Nanobody design against a Mesorhizobium RelE/ParE family toxin

A tryptophan, the only one in the target sequence, lies in a mostly helical site alongside a tyrosine, several other hydrophobic residues, a run of glutamates and some basic side chains. The target is a type II toxin-antitoxin system RelE/ParE family toxin from an unclassified Mesorhizobium, and the binder is a nanobody of 121 residues. All structures and outcomes described here are computed predictions, with no experiment behind them.

Target sequence: MEHEVVFHPQAKVELEELYEHISERASPAIAWSFVAGIRDHCRSLSTFPARGTERTEIKPGLRIVGYRRTVSIAFAVENERVLILGIFYGGRNITPELFEERR

Starting nanobody: QVQLVESGGGLVQAGGSLRLSCAASGFISGVLIMAWYRQAPGKEREWVAAIEVIVDETRYADSVKGRFTISRDNAKNTVYLQMNSLKPEDTAVYYCNVRAGRRGRGAYDYWGQGTQVTVSA

Modelled complex:
């Protein structure tokens, strides 16, 4: 059973910002490889999406998985899709306010 | 200095097809969007289609949905516009656009010189 992986507009913005951040500090090639890896990891949630840690206290249905110990991917599993709600780099504090408009 | 080069334009009869290509001559860091725009004589330049590169998602103007397909190759520096079921109102100069940098925060745009598409009745 496969779920469609859908990126929320804000998750796309966060990926773009991370690309720019890494590109400036390392190189465009390194930034692309890293960000493409995040995208591909998100897409792997199409199968076996009940991964990561449930964080219901932040938002009902929210799950978080890590990528390379530096990225947190926030997502929700819906009937036939996985909605990628956020991409958070470093030790960024993940709070309920971040998700108030992310549906 | 990076150059965008469009090709594939020309004259075609209504109902026909053309495939436009756009290639960058060098490296562009921070590419976020690859897009096609067009400008008919006496009209403002209008958006036609785009790829959001990181997530590889496509978007189309309502006037071309179902007829045009934007794509890119595995080399990642070339974008295509397949134009089918062409109409005289598709006649325009077609421009390749690459947007790099932070979207909505002072993004940098590269533009090609354009390729003419003429659709005769």
């Amino acid at each position: 059973m496969e779920h469609e992986v859908v990126f929320h507009p804000q998750a796309k913005v966060e990926l773009e910002e991370l690309y720019e951040h890494i590109s400036e500090r390392a190189s465009p090639a390194i930034a692309w490889s890293f960000v493409a890896g995040i995208r591909d990891h998100c897409r792997s949630l199409s199968t076996f999406p009940a991964r990561g840690t449930e964080r219901t206290e932040i938002k009902p249905g929210l799950r978080i998985v890590g990528y390379r110990r530096t990225v947190s991917i926030a997502f929700a599993v819906e009937n036939e899709r996985v909605l990628i709600l956020g991409i958070f780099y470093g030790g960024r504090n993940i709070t309920p306010e971040l998700f108030e408009e992310r549906r | 200095q990076v150059q965008l080069v469009e090709s594939g334009g020309g004259l075609v009869q209504a109902g026909g097809s053309l495939r436009l290509s756009c290639a960058a001559s060098g490296f562009i860091s921070g590419v976020l969007i690859m897009a096609w725009y067009r400008q008919a004589p006496g009209k403002e330049r209008e958006w036609v289609a785009a790829i959001e590169v990181i997530v590889d998602e496509t978007r189309y103007a309502d006037s071309v949905k179902g007829r045009f397909t934007i794509s890119r190759d595995n080399a990642k520096n070339t974008v295509y516009l397949q134009m089918n079921s062409l109409k005289p109102e598709d006649t325009a100069v077609y421009y390749c656009n690459v947007r790099a940098g932070r979207r909505g925060r002072g993004a940098y745009d590269y533009w090609g010189q354009g390729t003419q598409v003429t659709v005769s009745a």

Numbering is sequential along each chain and follows no antibody scheme. The starting nanobody engages mainly through CDR2, with Val53, Ile54 and Val55 lying against the target and Glu52 and Glu57 pairing with the target's Lys12. Each design is compared with the baseline, meaning the best design up to that point.

L32R, in CDR1, leaves predicted binding about the same. The leucine only grazes the target's Glu20, while the arginine rests against Glu16 without forming a salt bridge. The binder's Ile54 loses its contact with Glu16 and its backbone hydrogen bond to the target's Arg39, which may offset any gain. The mutation is not kept.

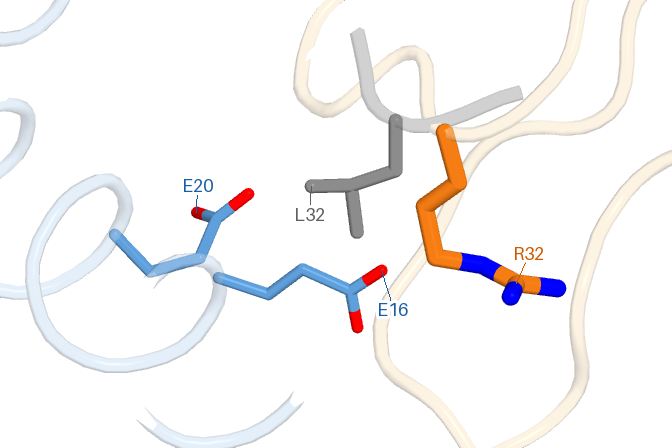
L32R is shown with target Glu16 and Glu20, with the old side chain gray, the new one orange and the target's residues blue. Here and below, any dashes link polar atoms that lie close in one sampled model; the text follows the consensus of the predictions, so the two can differ.

D56R, in CDR2, makes no clear difference to predicted binding. The aspartate sits at the fringe of the target's Arg43. The arginine lies against the target's Arg39, bringing like charges together, while the binder's Glu57 gains a salt bridge to Arg43. These effects may cancel, and the baseline stands.

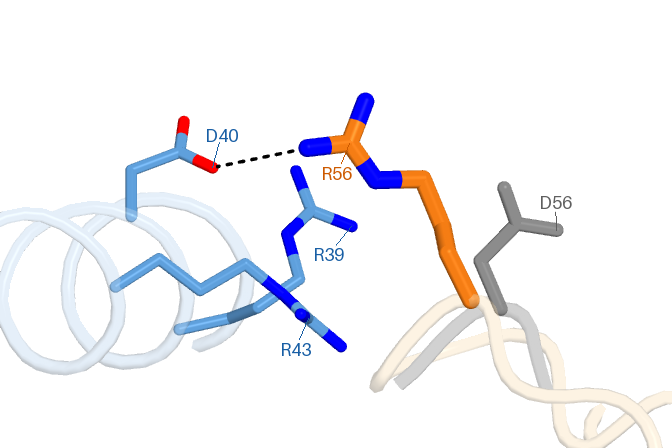
D56R is shown with target Arg39, Asp40 and Arg43.

With D56G, the nanobody is predicted to bind about as tightly as the baseline. Glycine, like aspartate, hardly reaches the target's Arg43, but the pose shifts. The binder's Ile54 picks up the target's Tyr19, and the binder's Asn74 replaces Val53 against the target's Trp32. The rearrangement brings no evident benefit, so Asp56 stays.

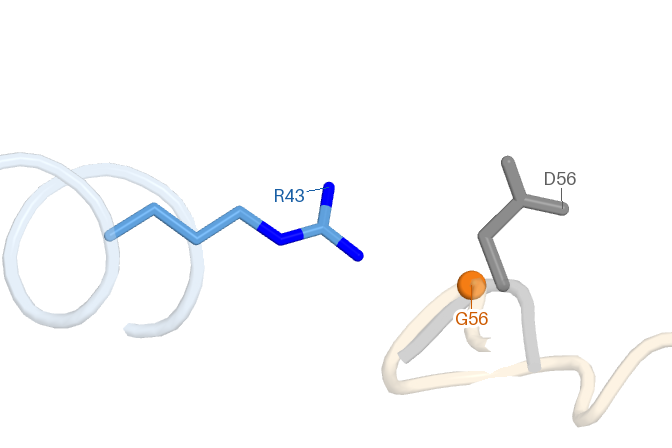
D56G is shown with target Arg43.

G101L, in CDR3, is predicted to improve binding. Where glycine only brushes the target's Glu20, leucine lies against both Tyr19 and Glu20, probably giving the aromatic ring a nonpolar partner. The binder's Ile54 also reaches Tyr19, and its Arg103 forms a hydrogen bond to the backbone of the target's Ala26. This design becomes the baseline.

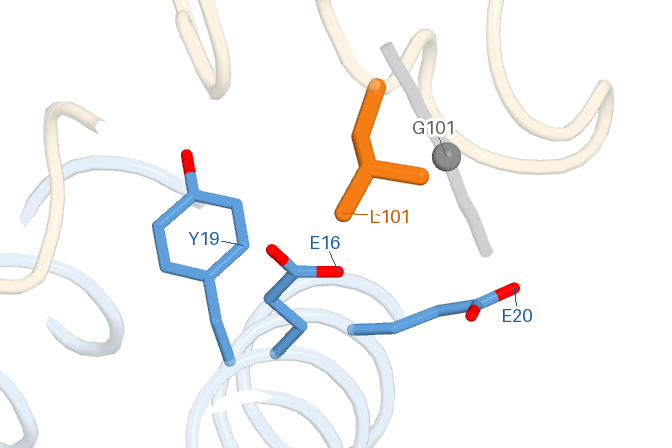
G101L is shown with target Glu16, Tyr19 and Glu20.

A design combining S29D in CDR1 with V55F in CDR2 is predicted to bind more tightly. Serine makes only slight contact with the target's Pro28, whereas aspartate rests on Pro28 and Ala29 and hydrogen bonds to the Ala29 backbone. Phenylalanine keeps valine's contacts with the target's Phe7 and Lys12 and its backbone hydrogen bond to Arg43, and extends to Leu15. The binder's Leu101 also meets the target's Ser23. Both mutations are carried forward, though this comparison cannot divide the credit.

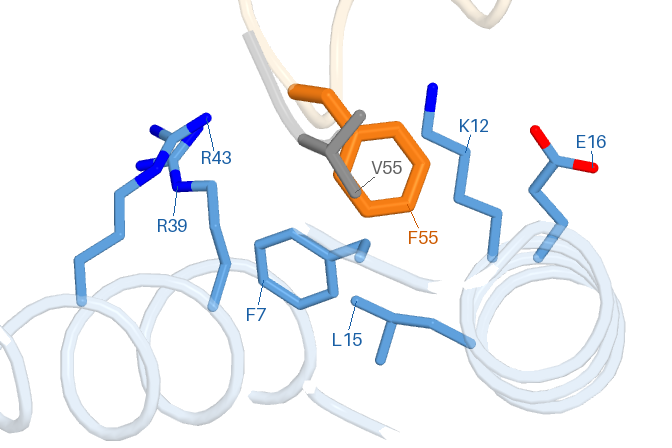
V55F is shown with target Phe7, Lys12, Leu15, Glu16, Arg39 and Arg43.

F55L is predicted to impair binding severely. The phenylalanine spans the target's Phe7, Lys12 and Leu15, but the leucine variant cannot be placed reliably, so its contacts are unknown. Hydrophobic character alone seems insufficient here, and Phe55 stays.

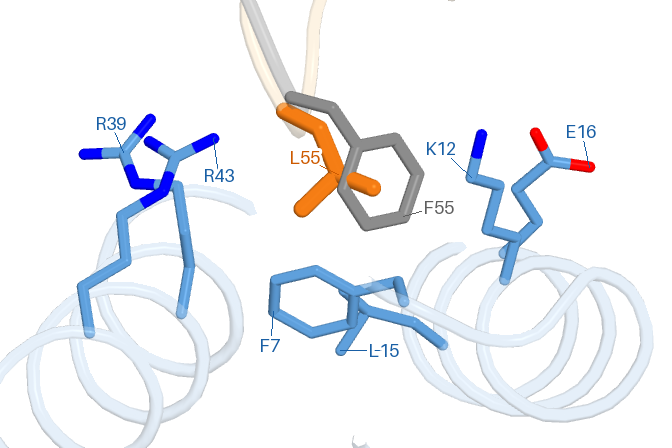
F55L is shown with target Phe7, Lys12, Leu15, Glu16, Arg39 and Arg43.

Trimming a CDR2 side chain with V53A is predicted to improve binding. Valine leans on the target's Trp32, while alanine only skims Trp32 and Arg39. Elsewhere, the backbone of the binder's Gly30 gains a hydrogen bond to the target's Tyr19. The smaller residue may let CDR1 settle against the helix, and Ala53 joins the baseline.

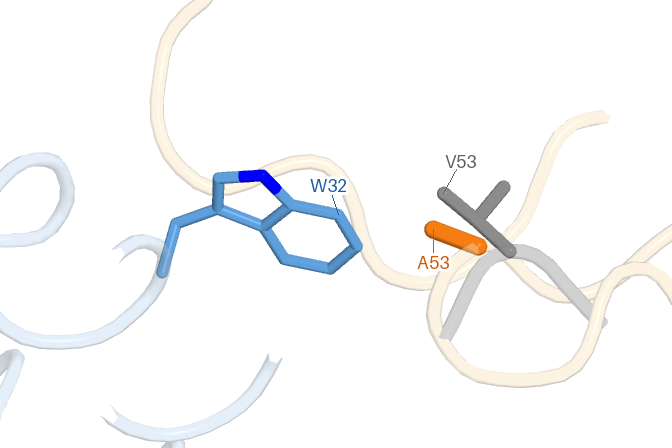
V53A is shown with target Trp32.

The L32E design is predicted to bind far more weakly. In this baseline the binder's Leu32 rests on the target's Tyr19, and the glutamate variant has no dependable pose. Repulsion from the target's nearby Glu16 and Glu20 is a plausible cause. Leucine is retained.

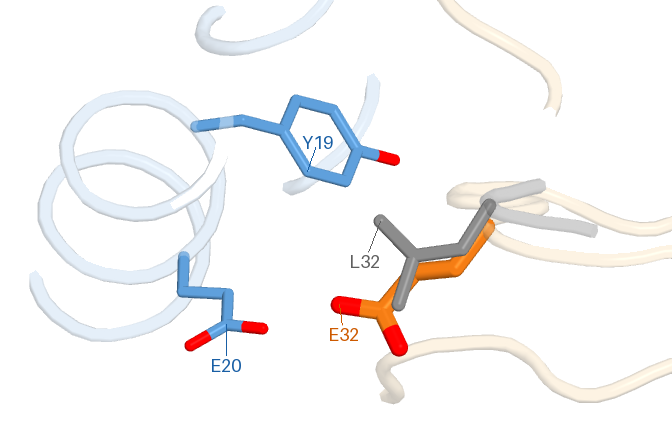
L32E is shown with target Tyr19 and Glu20.

F55V, which restores the starting residue, is predicted to impair binding greatly. The baseline's phenylalanine contacts the target's Phe7, Lys12, Leu15 and Arg39. Valine keeps Phe7 and Lys12 and makes a backbone hydrogen bond to Arg43, but falls short of the others. The binder's Val31 and Leu32 also lose their hold on the target's Tyr19, with Leu32 moving onto Glu16. The binder's Glu52 trades its closeness to Glu16 for a salt bridge with Lys12, which evidently does not compensate. This single mutation shows that Phe55 matters in its own right, and it is kept.

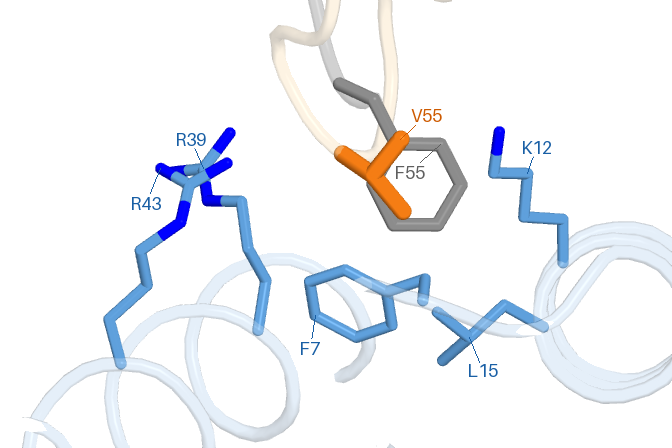
F55V is shown with target Phe7, Lys12, Leu15, Arg39 and Arg43.

With I54Q, in CDR2, the nanobody is predicted to bind much more weakly. Isoleucine sits among the target's Leu15, Glu16, Tyr19 and Val35, with its backbone hydrogen bonded to Arg39. The glutamine variant gives no trustworthy complex, probably because a polar amide suits this largely hydrophobic patch poorly. Ile54 stays.

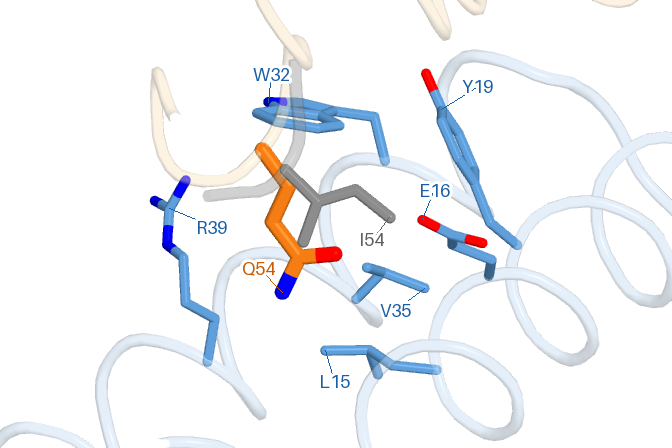
I54Q is overlaid on the baseline pose with target Leu15, Glu16, Tyr19, Trp32, Val35 and Arg39.

G30R, in CDR1, is predicted to impair binding sharply. The glycine backbone hydrogen bonds to the target's Tyr19, and with arginine the nanobody's placement becomes uncertain. There may be little room for a side chain, or the loop may need a conformation that favors glycine. The baseline is unchanged.

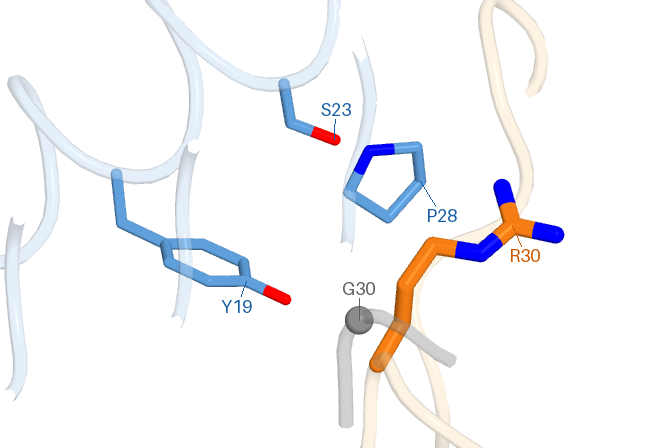
G30R is shown with target Tyr19, Ser23 and Pro28.

A design pairing G30N with G104P, in CDR3, is predicted to bind far more weakly. In the baseline, Gly30 bonds to the target's Tyr19 and Gly104 lightly touches the target's Ser23 and Glu24. No reliable pose emerges for the variant. The result fits a need for glycine at position 30, but proline could also distort CDR3. Neither mutation can be blamed alone, and neither is kept.

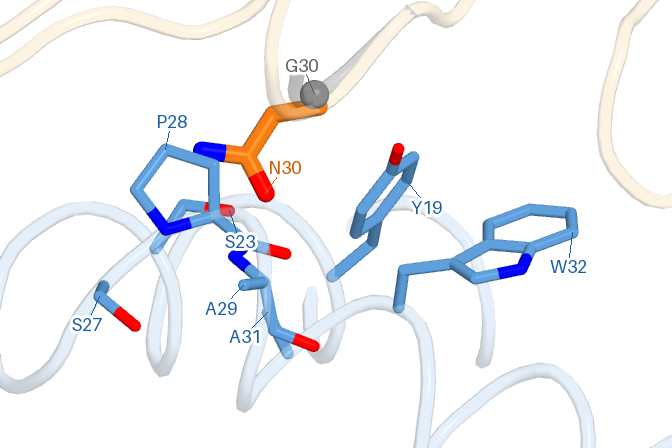
G30N is overlaid on the baseline pose with target Tyr19, Ser23, Ser27, Pro28, Ala29, Ala31 and Trp32.

D29F is predicted to impair binding. The aspartate now rests on the target's Ala29, while phenylalanine covers both Pro28 and Ala29. The binder's Arg103, however, loses its packing and hydrogen bond with the target's Ala26. The bulky ring may displace the neighboring loop, though the contacts do not settle the cause. Asp29 remains.

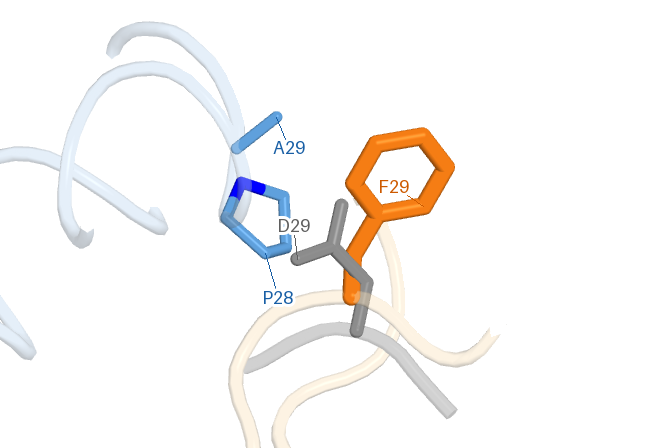
D29F is shown with target Pro28 and Ala29.

R103A, in CDR3, leaves predicted binding essentially unchanged. Alanine gives up arginine's hydrogen bond and packing at the target's Ala26 and makes only glancing contact with Ser23, Ala26, Ser27 and Pro28. The arginine's contacts therefore look dispensable, and their loss is unlikely to explain the D29F result by itself. The baseline keeps Arg103.

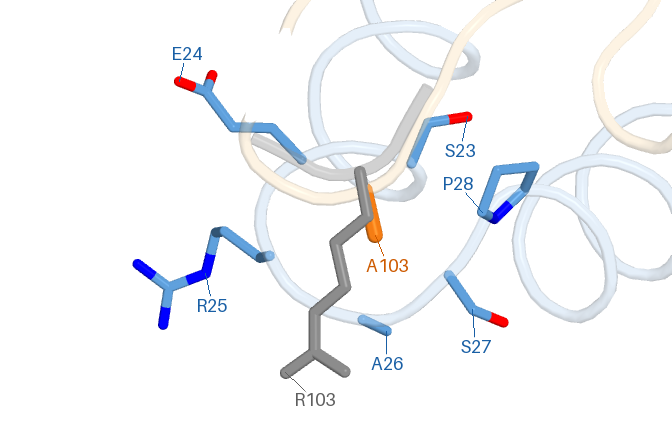
R103A is shown with target Ser23, Glu24, Arg25, Ala26, Ser27 and Pro28.

The L101E design is predicted to bind much more weakly. Leucine lies across the target's Tyr19, Glu20 and Ser23, whereas the variant cannot be positioned with confidence. Glutamate probably sacrifices nonpolar packing while putting a negative charge beside Glu20. Leu101 is retained.

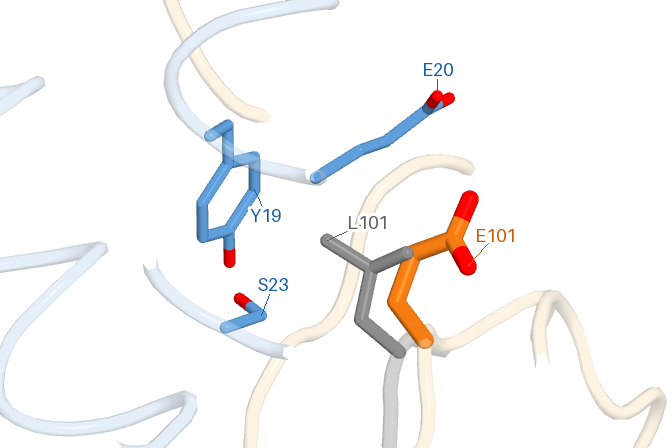
L101E is overlaid on the baseline pose with target Tyr19, Glu20 and Ser23.

F55G is predicted to impair binding heavily. It removes the ring that contacts the target's Phe7, Lys12, Leu15 and Arg39, and no convincing pose results. Together with the leucine and valine designs, this suggests that the patch needs a large, flat side chain. Phe55 stays.

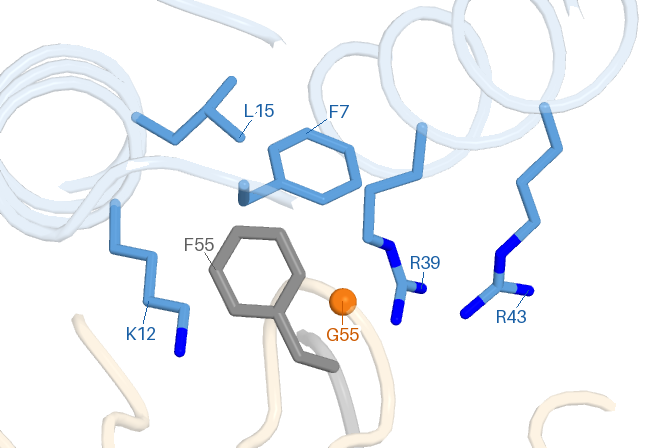
F55G is shown with target Phe7, Lys12, Leu15, Arg39 and Arg43.

L32R, made on the current baseline, is predicted to improve binding. Arginine preserves leucine's contact with the target's Tyr19, adds packing against Glu16, and forms salt bridges with Glu16 and Glu20. The same mutation is neutral in the starting nanobody, where those bridges do not form, so the intervening mutations may position CDR1 to use the charge. This design becomes the baseline.

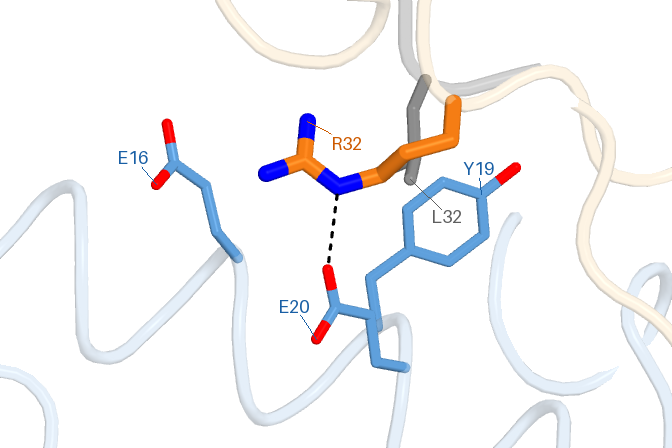
L32R is shown with target Glu16, Tyr19 and Glu20.

The best design overall carries S29D, L32R, V53A, V55F and G101L. It is predicted to bind far more tightly than the starting nanobody, and its interface is modelled with confidence.

Final nanobody: QVQLVESGGGLVQAGGSLRLSCAASGFIDGVRIMAWYRQAPGKEREWVAAIEAIFDETRYADSVKGRFTISRDNAKNTVYLQMNSLKPEDTAVYYCNVRALRRGRGAYDYWGQGTQVTVSA

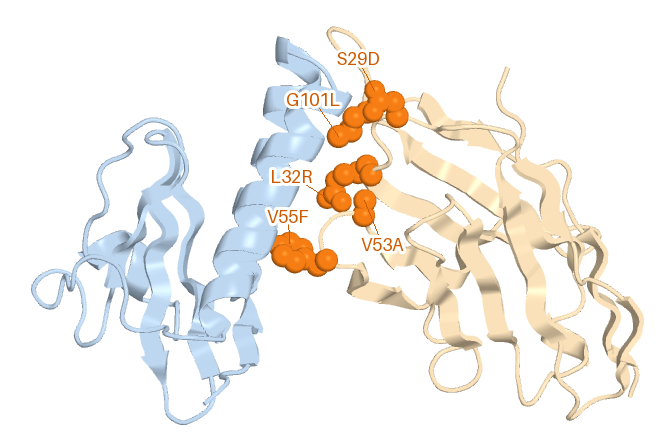
The whole final complex is shown with the target pale blue, the binder pale orange and the side chains that differ from the start as orange spheres.

The predictions favor a binder with a hydrophobic core in CDR2. Position 55 needs a large aromatic side chain, here phenylalanine, across the target's Phe7, Lys12, Leu15 and Arg39, and position 54 suits isoleucine among the target's Leu15, Glu16, Tyr19 and Val35. Around Tyr19, they favor the binder's nonpolar Leu101, a CDR1 backbone close enough to hydrogen bond (through Val31 in the final model), and Arg32 placed to pair with the target's Glu16 and Glu20. Small residues do best at binder positions 53 and 30, which hold alanine and glycine. At the margins, the binder's Glu57 pairs with the target's Lys12 and the backbones of Gly104 and Arg105 bond to the target's Glu24, while binder positions 56 and 103 tolerate the substitutions tried. The predictions argue against acidic residues at binder positions 32 and 101, a polar residue at 54, a smaller one at 55, and bulk at 29 or 30.